# Design review: a minibinder for a Verrucomicrobiota deaminase

## The starting design

The starting design is a 67-residue minibinder with a helix and four strands. Its target is a CMP/dCMP-type deaminase domain-containing protein from a Verrucomicrobiota bacterium. All structures and effects on binding described here are computed predictions, not measurements.

Target sequence: MRHHNRDHAGTDERNGNHRMPLNVEELVAAAEAALQRAFRPEQHTVGCAVQAGSGKIYAGVNIKACGYGPCAEPIALGAAFTAGEDVITGIVAVRRKERGDGFRIVSPCGNCRQLLVDYAPHAWVIYIEGNDVKHTRATDLLPGYYRTRWNERLENGMVIEPWNDRERPGINGNGNGNGIGNNERERLA

Starting binder: RRVSAAEARRILREARARGYQIKLTQEPAPDDPDPDDGDYVLTYRINDGRTVRYLIKVRGEFDLREQ

Predicted complex (target, then binder):
Amino acid sequence: MRHHNRDHAGTDERNGNHRMPLNVEELVAAAEAALQRAFRPEQHTVGCAVQAGSGKIYAGVNIKACGYGPCAEPIALGAAFTAGEDVITGIVAVRRKERGDGFRIVSPCGNCRQLLVDYAPHAWVIYIEGNDVKHTRATDLLPGYYRTRWNERLENGMVIEPWNDRERPGINGNGNGNGIGNNERERLA
Amino acid sequence: RRVSAAEARRILREARARGYQIKLTQEPAPDDPDPDDGDYVLTYRINDGRTVRYLIKVRGEFDLREQ
Repeated sequence: MRHHNRDHAGTDERNGNHRMPLNVEELVAAAEAALQRAFRPEQHTVGCAVQAGSGKIYAGVNIKACGYGPCAEPIALGAAFTAGEDVITGIVAVRRKERGDGFRIVSPCGNCRQLLVDYAPHAWVIYIEGNDVKHTRATDLLPGYYRTRWNERLENGMVIEPWNDRERPGINGNGNGNGIGNNERERLA
Repeated sequence: RRVSAAEARRILREARARGYQIKLTQEPAPDDPDPDDGDYVLTYRINDGRTVRYLIKVRGEFDLREQ
């Protein structure tokens, strides 16, 4: 019941005129609010908000660091997943300038585009093309993305079962049931 | 004319519910022209098939204009 998602690949998506199931300004405002609270030049300059299938919005900011600096998108996704969400319906990122109160929407970087196809292939991703603020499905934003069993399963279906030790293969449970994805990646912790 | 953030959100929710076309653009603000560190204007163009309204956001404040 709580994991309802629309899975219509190949929908006609045009230059940002397509009706989005999300209130874009609500998501933008959440990303701005998170960044406003955490902004520090050279440390936290991008904010991100994601909306989950529950309707709840989660946010995060980037973390700049020497040699490793996660973008805001994985932080916001991590917050949603840590709260128990398994479906992401929309995502937007904003950047704040060092001086003044202005924000601007920014597109996800290439690493984050692959991250989105891996974890939220059907999410509406807000991105920039010229002066246009557009939206499309995560899988459309990275043509030819690296395909795995995990992101193929998510793209073809919406059902992601929480890991359950009672059903885990090799612990006196029957592991041959219905899940094709329960044998490989989910067993590696 | 100036509108509140709550009114802006209500306008956008109504436009979505009625199926109006909403086009979104983002451009540097003319009164702060620094392309690297200036303000940006976010504009929602709402077309109901008869009239066009523009909901314009700059520095967290909204203006509503009709064509």

The binder's first strand lies along the target, with backbone hydrogen bonds from L24 to target V133 and from Q26 to target N131. Its helix meets target residues M20 to E26, while binder L12, Y44, K57 and F62 gather around target E25. An acidic binder loop reaches target K97, and binder Y40 and L42 rest on target R104 and I105.

Each variant is made from the best design so far, called the reference, and compared with it. Changed positions always belong to the binder.

## The sheet and the loop leading into it

The first variant changes I to M at position 22 and Y to K at position 44. I22 has no steady target contact, while Y44 lies against target E25 and hydrogen bonds to it. The variant ranks far lower, with no reliable pose. Lysine could complement the glutamate's charge but may be a poor substitute for the ring's packing, although the change at 22 could also be responsible.

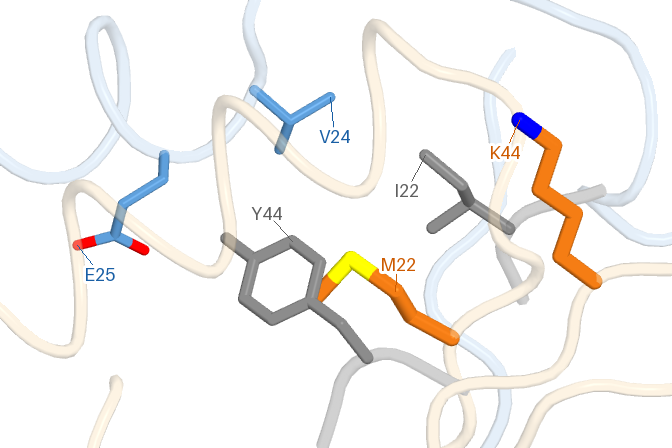
Y to K at 44 and I to M at 22, overlaid on the reference pose near target V24 and E25, with old side chains gray, new ones orange and target residues blue. These views use one predicted model apiece and draw its polar contacts as dashes; only those that persist from model to model count as bonds in the text.

Next come L to K at position 24 and E to Q at position 27. L24 packs against target V133 as well as pairing with its backbone, and E27 touches target N131. The modelled interface deteriorates sharply, leaving the binder's placement uncertain. A charge beside a nonpolar valine is a plausible cause, but the two changes are not separated.

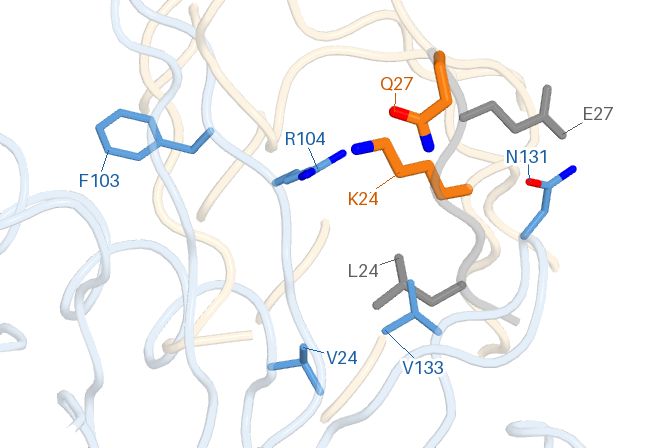
L to K at 24 and E to Q at 27, overlaid on the reference pose beside target V24, F103, R104, N131 and V133.

G to E at position 19 alters a loop residue with no lasting target contact. This is expected to reduce affinity greatly, and no dependable complex emerges. Contacts do not explain it; the turn out of the helix may need a backbone shape that glycine adopts most easily.

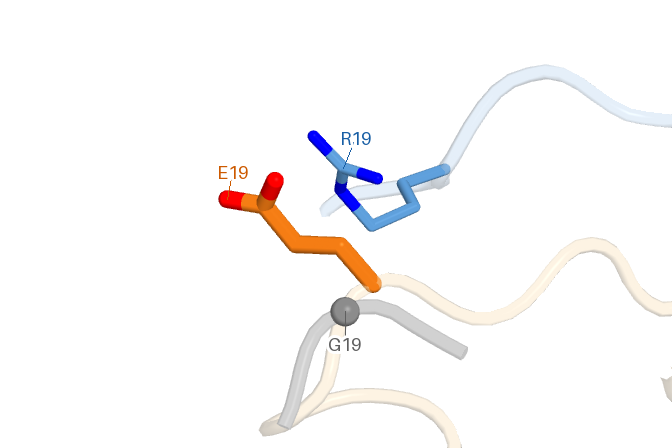
G to E at 19, overlaid on the reference pose near target R19.

Another variant combines L to F at position 24 with K to M at position 57. L24 sits on target V133, and K57 forms salt bridges with target E25 and E32. It ranks much lower and has no trustworthy pose. Phenylalanine may crowd the strand pairing, and methionine cannot form salt bridges, so either could contribute.

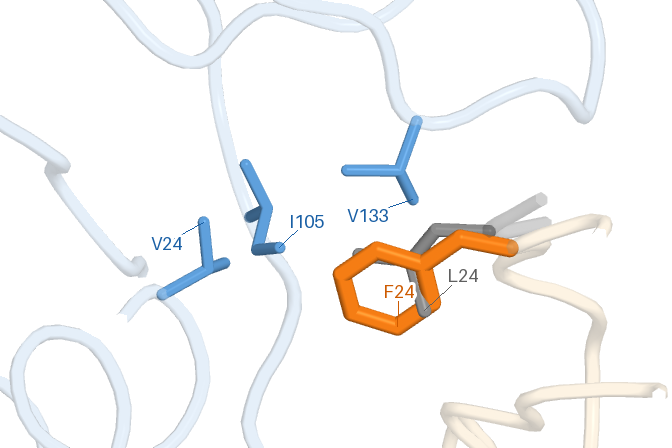
L to F at 24, with target V24, I105 and V133.

## The acidic loop, strand edge and helix

D to G at position 32 replaces a loop aspartate that forms a salt bridge with target K97. The ranking is about the same, and the reference stays. Glycine makes no steady contact, binder D39 also loses its bridge to K97, and binder D37 trades a hydrogen bond to target E98 for packing against R99. These probably exposed charge pairs seem to contribute little.

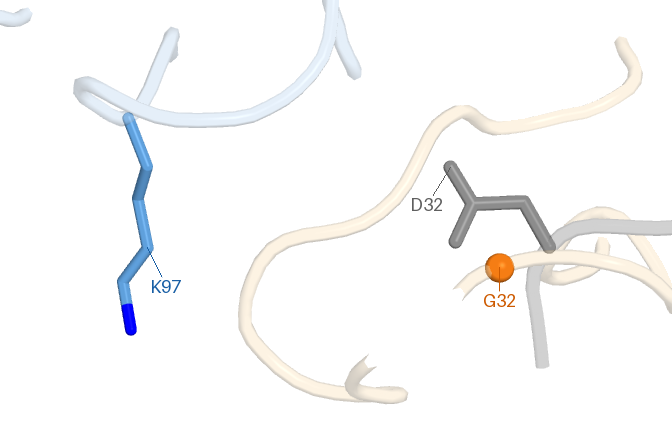
D to G at 32, with target K97.

Q to M at position 26 concerns a residue that lies against target R104 and I105, hydrogen bonds to the I105 backbone and pairs with the N131 backbone. Predicted affinity falls steeply, and the pose becomes unreliable. Methionine is similar in size but lacks the amide, suggesting that glutamine's side-chain hydrogen bond helps fix the strand in place.

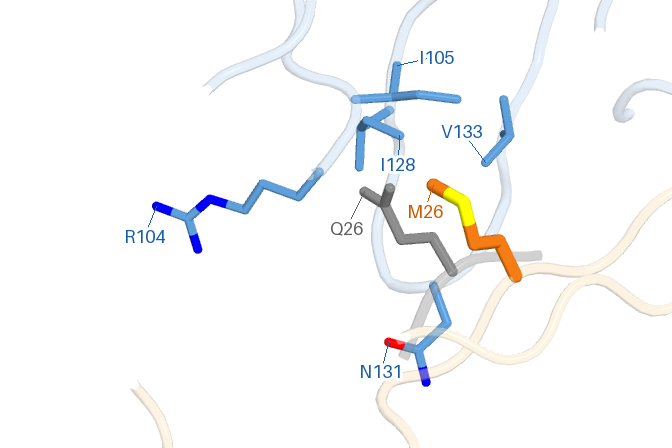
Q to M at 26, overlaid on the reference pose among target R104, I105, I128, N131 and V133.

In the helix, R to N at position 13 replaces the salt-bridge partner of target E26. The variant ranks far below the reference, without a credible pose. Asparagine is short, neutral and less suited to helices, so it may cost both the charge pair and some helix stability.

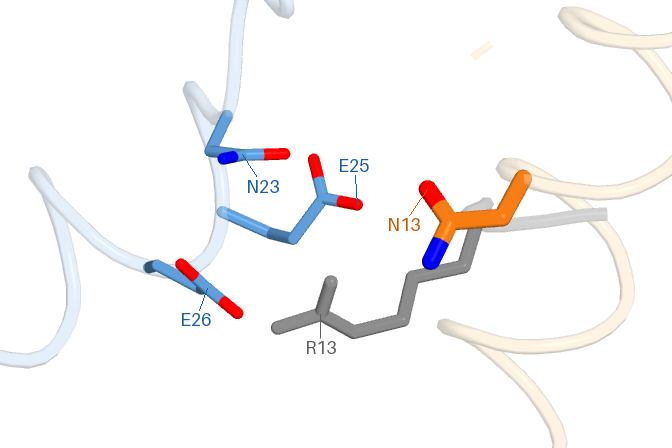
R to N at 13, with target N23, E25 and E26.

## Along the first strand

Q to W at position 21 comes together with L to I at position 24. Q21 has no steady target contact, while L24 packs and pairs with target V133. The modelled interface improves, and this variant becomes the reference. W21 rests against target H18, and I24 keeps the V133 contacts while adding target V24. The binder's salt bridges to K97 disappear. Tryptophan offers a broad packing surface and branched isoleucine suits a strand, but neither can be credited alone.

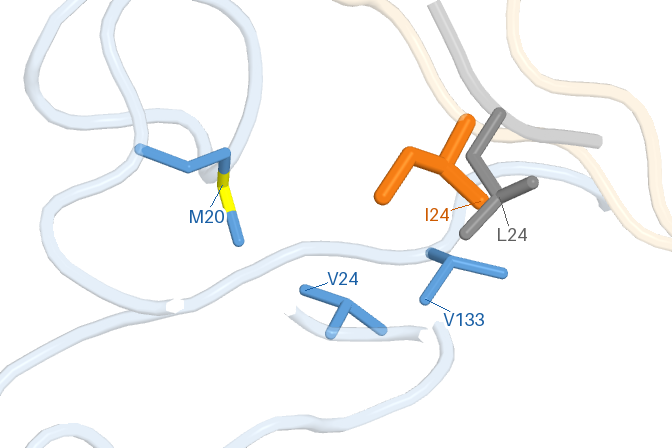
L to I at 24, with target M20, V24 and V133.

I to E at position 24 then replaces the side chain lying against target V24 and V133. This is expected to reduce affinity. Glutamate retains the V133 contacts but loses target V24, and contacts gained elsewhere, including binder D32 with target K97, do not compensate. The site appears to prefer a compact nonpolar residue, consistent with the earlier lysine and phenylalanine variants.

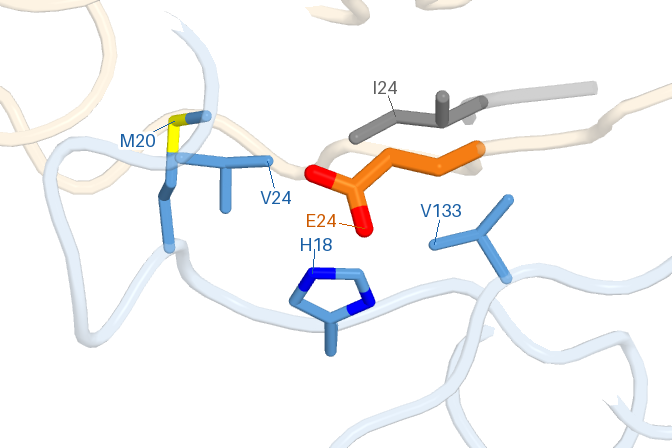
I to E at 24, with target H18, M20, V24 and V133.

## Around the target helix and its flanking loops

R to L at position 16 is paired with F to Y at position 62. In the reference, R16 hydrogen bonds to the backbone of target M20 and P21 and packs along M20 to L22, while F62 touches target E25. The modelled interface deteriorates severely, with no convincing placement. Leucine's side chain cannot make those hydrogen bonds, a likely cost, though the added hydroxyl at 62 may also matter.

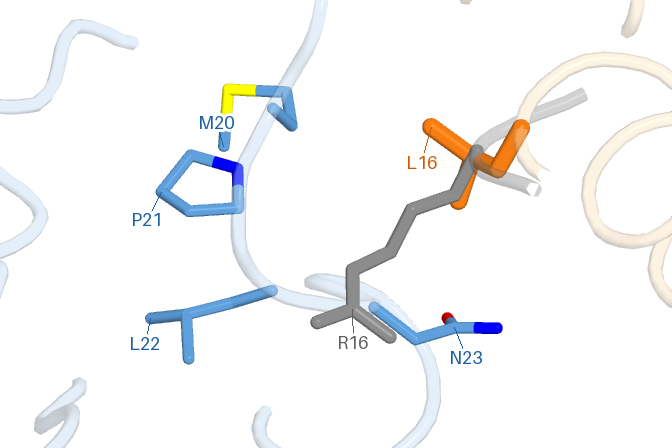
R to L at 16, overlaid on the reference pose beside target M20, P21, L22 and N23.

Two helix changes follow, R to D at position 9 and L to R at position 12. R9 only grazes target N23, E25, E26 and A29, and L12 packs against E25. The variant ranks far lower. The binder shifts: D9 makes no steady contact, R12 still touches E25, and binder R13 loses its bridge to target E26. Aspartate may be repelled by this acidic patch, or arginine may fit poorly in leucine's space.

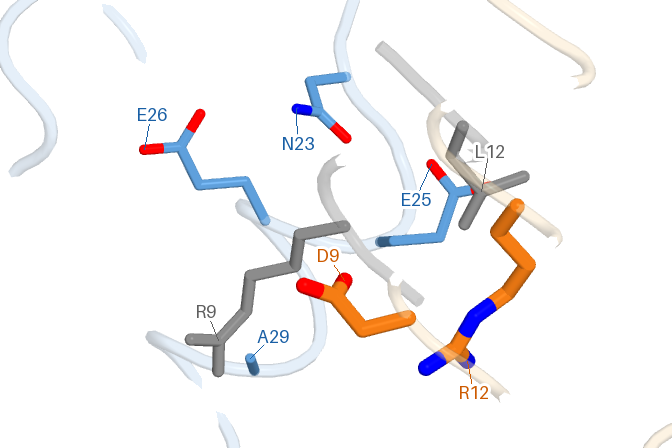
L to R at 12 and R to D at 9, with target N23, E25, E26 and A29.

D to Q at position 34 affects a loop residue with no consistent target contact. Predicted affinity is essentially unchanged, and the reference is kept. Glutamine merely brushes target R99, which suggests a peripheral position.

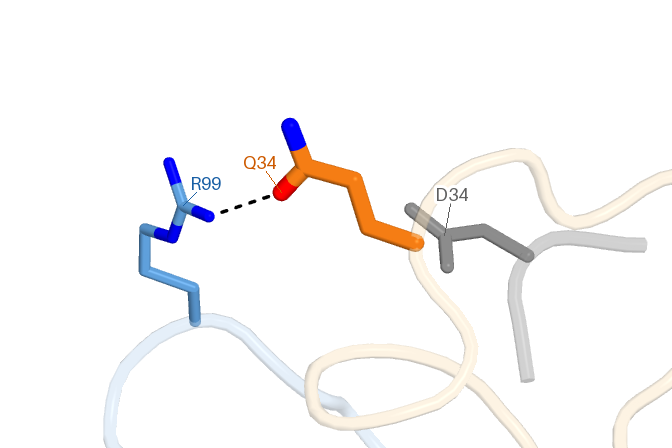
D to Q at 34, with target R99.

The next variant carries Y to L at position 20 and Y to M at position 44. Y20 makes no steady target contact, whereas Y44 now packs against target V24 and E25 and hydrogen bonds to E25. It ranks much lower, and its pose is uncertain. Both replacements of Y44 thus accompany large losses, hinting that the ring and hydroxyl matter, but each comes with a second change that could disturb the binder's fold.

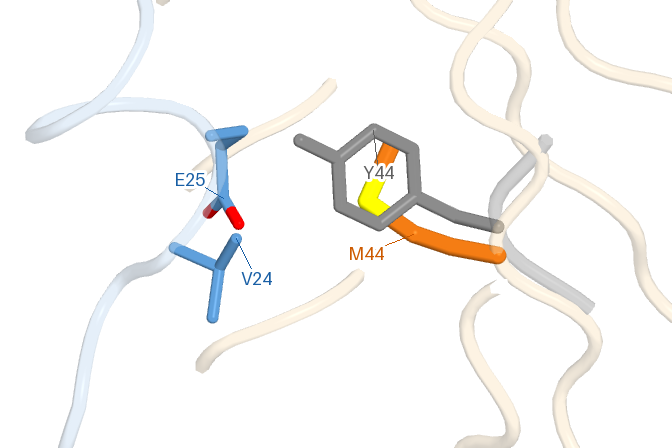
Y to M at 44, with target V24 and E25.

R to Y at position 16 and K to E at position 57 replace the residues that bond to the target M20 and P21 backbone and to target E25 and E32, respectively. The modelled interface deteriorates. Y16 hydrogen bonds to the backbone of target L22 and packs against L22 and N23. E57 has no steady contact, and binder R9 takes up a salt bridge with E25. These substitute contacts may explain why the loss is smaller than in the other variants at 16 or 57, though the individual effects are unresolved.

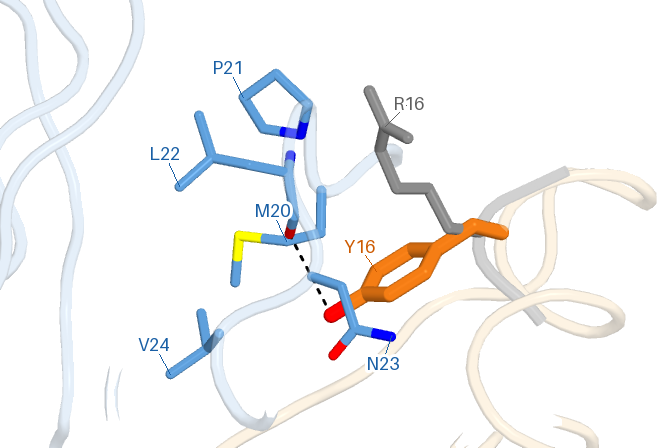
R to Y at 16, with target M20, P21, L22, N23 and V24.

## Target R104 and the N-terminal loop

Y to M at position 40 replaces a tyrosine that packs against target R104 and hydrogen bonds to it. This is expected to enhance affinity, and the variant becomes the reference. M40 keeps the packing without the hydrogen bond. Elsewhere, binder K23 meets target G16, D32 regains target K97 and D37 regains the E98 backbone, while D39 loses its bond to target G102. Flexible methionine may fit along the arginine more easily and let the neighbouring loop settle.

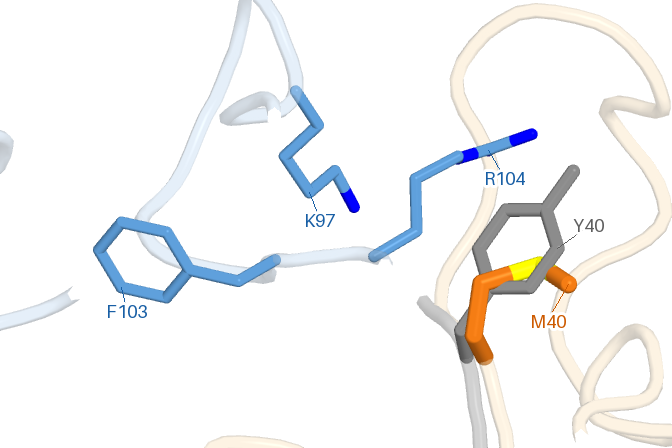
Y to M at 40, with target K97, F103 and R104.

W to E at position 21 is combined with L to V at position 55. W21 by now lies against target D12, N17, H18 and R19, while L55 has no steady target contact. The variant ranks far lower. Neither new residue holds a contact, the pose moves, and binder R16 loses its hydrogen bonds to target M20 and P21. Losing the large ring plausibly releases the target's N-terminal loop, although valine could also alter the binder's own packing.

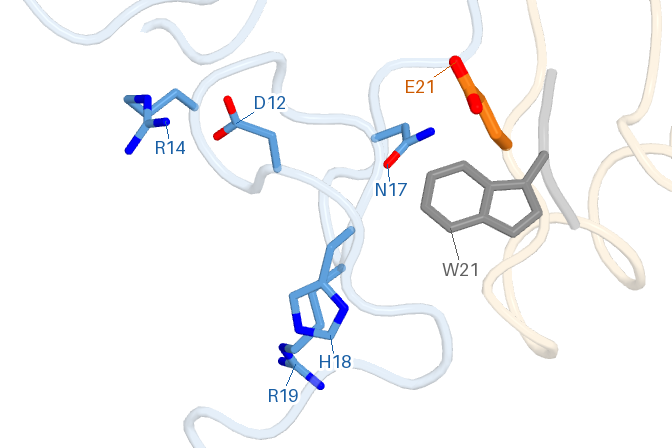
W to E at 21, with target D12, R14, N17, H18 and R19.

## The resulting design

The best design carries Q to W at position 21, L to I at position 24 and Y to M at position 40. It ranks far higher than the start, and its interface is predicted with confidence.

Final binder: RRVSAAEARRILREARARGYWIKITQEPAPDDPDPDDGDMVLTYRINDGRTVRYLIKVRGEFDLREQ

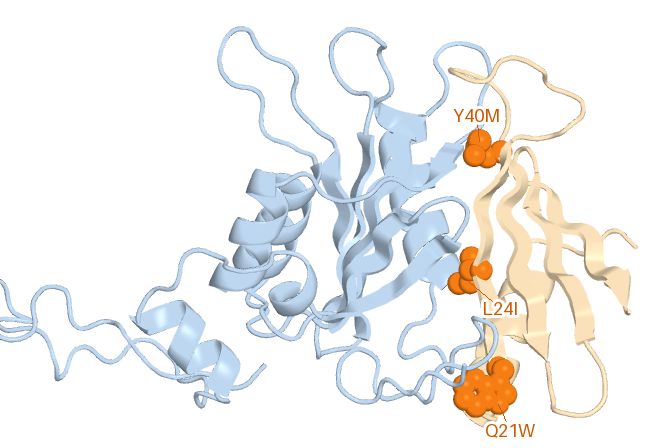
The whole final complex, with the target pale blue, the binder pale orange and side chains that differ from the start as orange spheres.

## What this target wants

The predictions favor a binder strand whose backbone pairs with target H18, V133 and N131. Along it, they favor a compact hydrophobic residue at 24 against target M20, V24 and V133, and glutamine at 26 bonding to the I105 backbone. Tryptophan at 21 appears to suit the N-terminal loop, though it is never tested alone. At 40, methionine is preferred to tyrosine against target R104.

Around the target's acidic helix, the predictions favor arginine at 13 for E26. Paired changes also support keeping binder R16 for the M20 and P21 backbone, K57 for E25 and E32, and L12 and Y44 against E25.

They argue against charge at 24, replacing the amide at 26 with methionine, and replacing binder G19 with glutamate, and more tentatively against acidic residues at 9, 21 and 57. Loop positions 32 and 34 tolerate the changes tried, and salt bridges to target K97 come and go without tracking the ranking.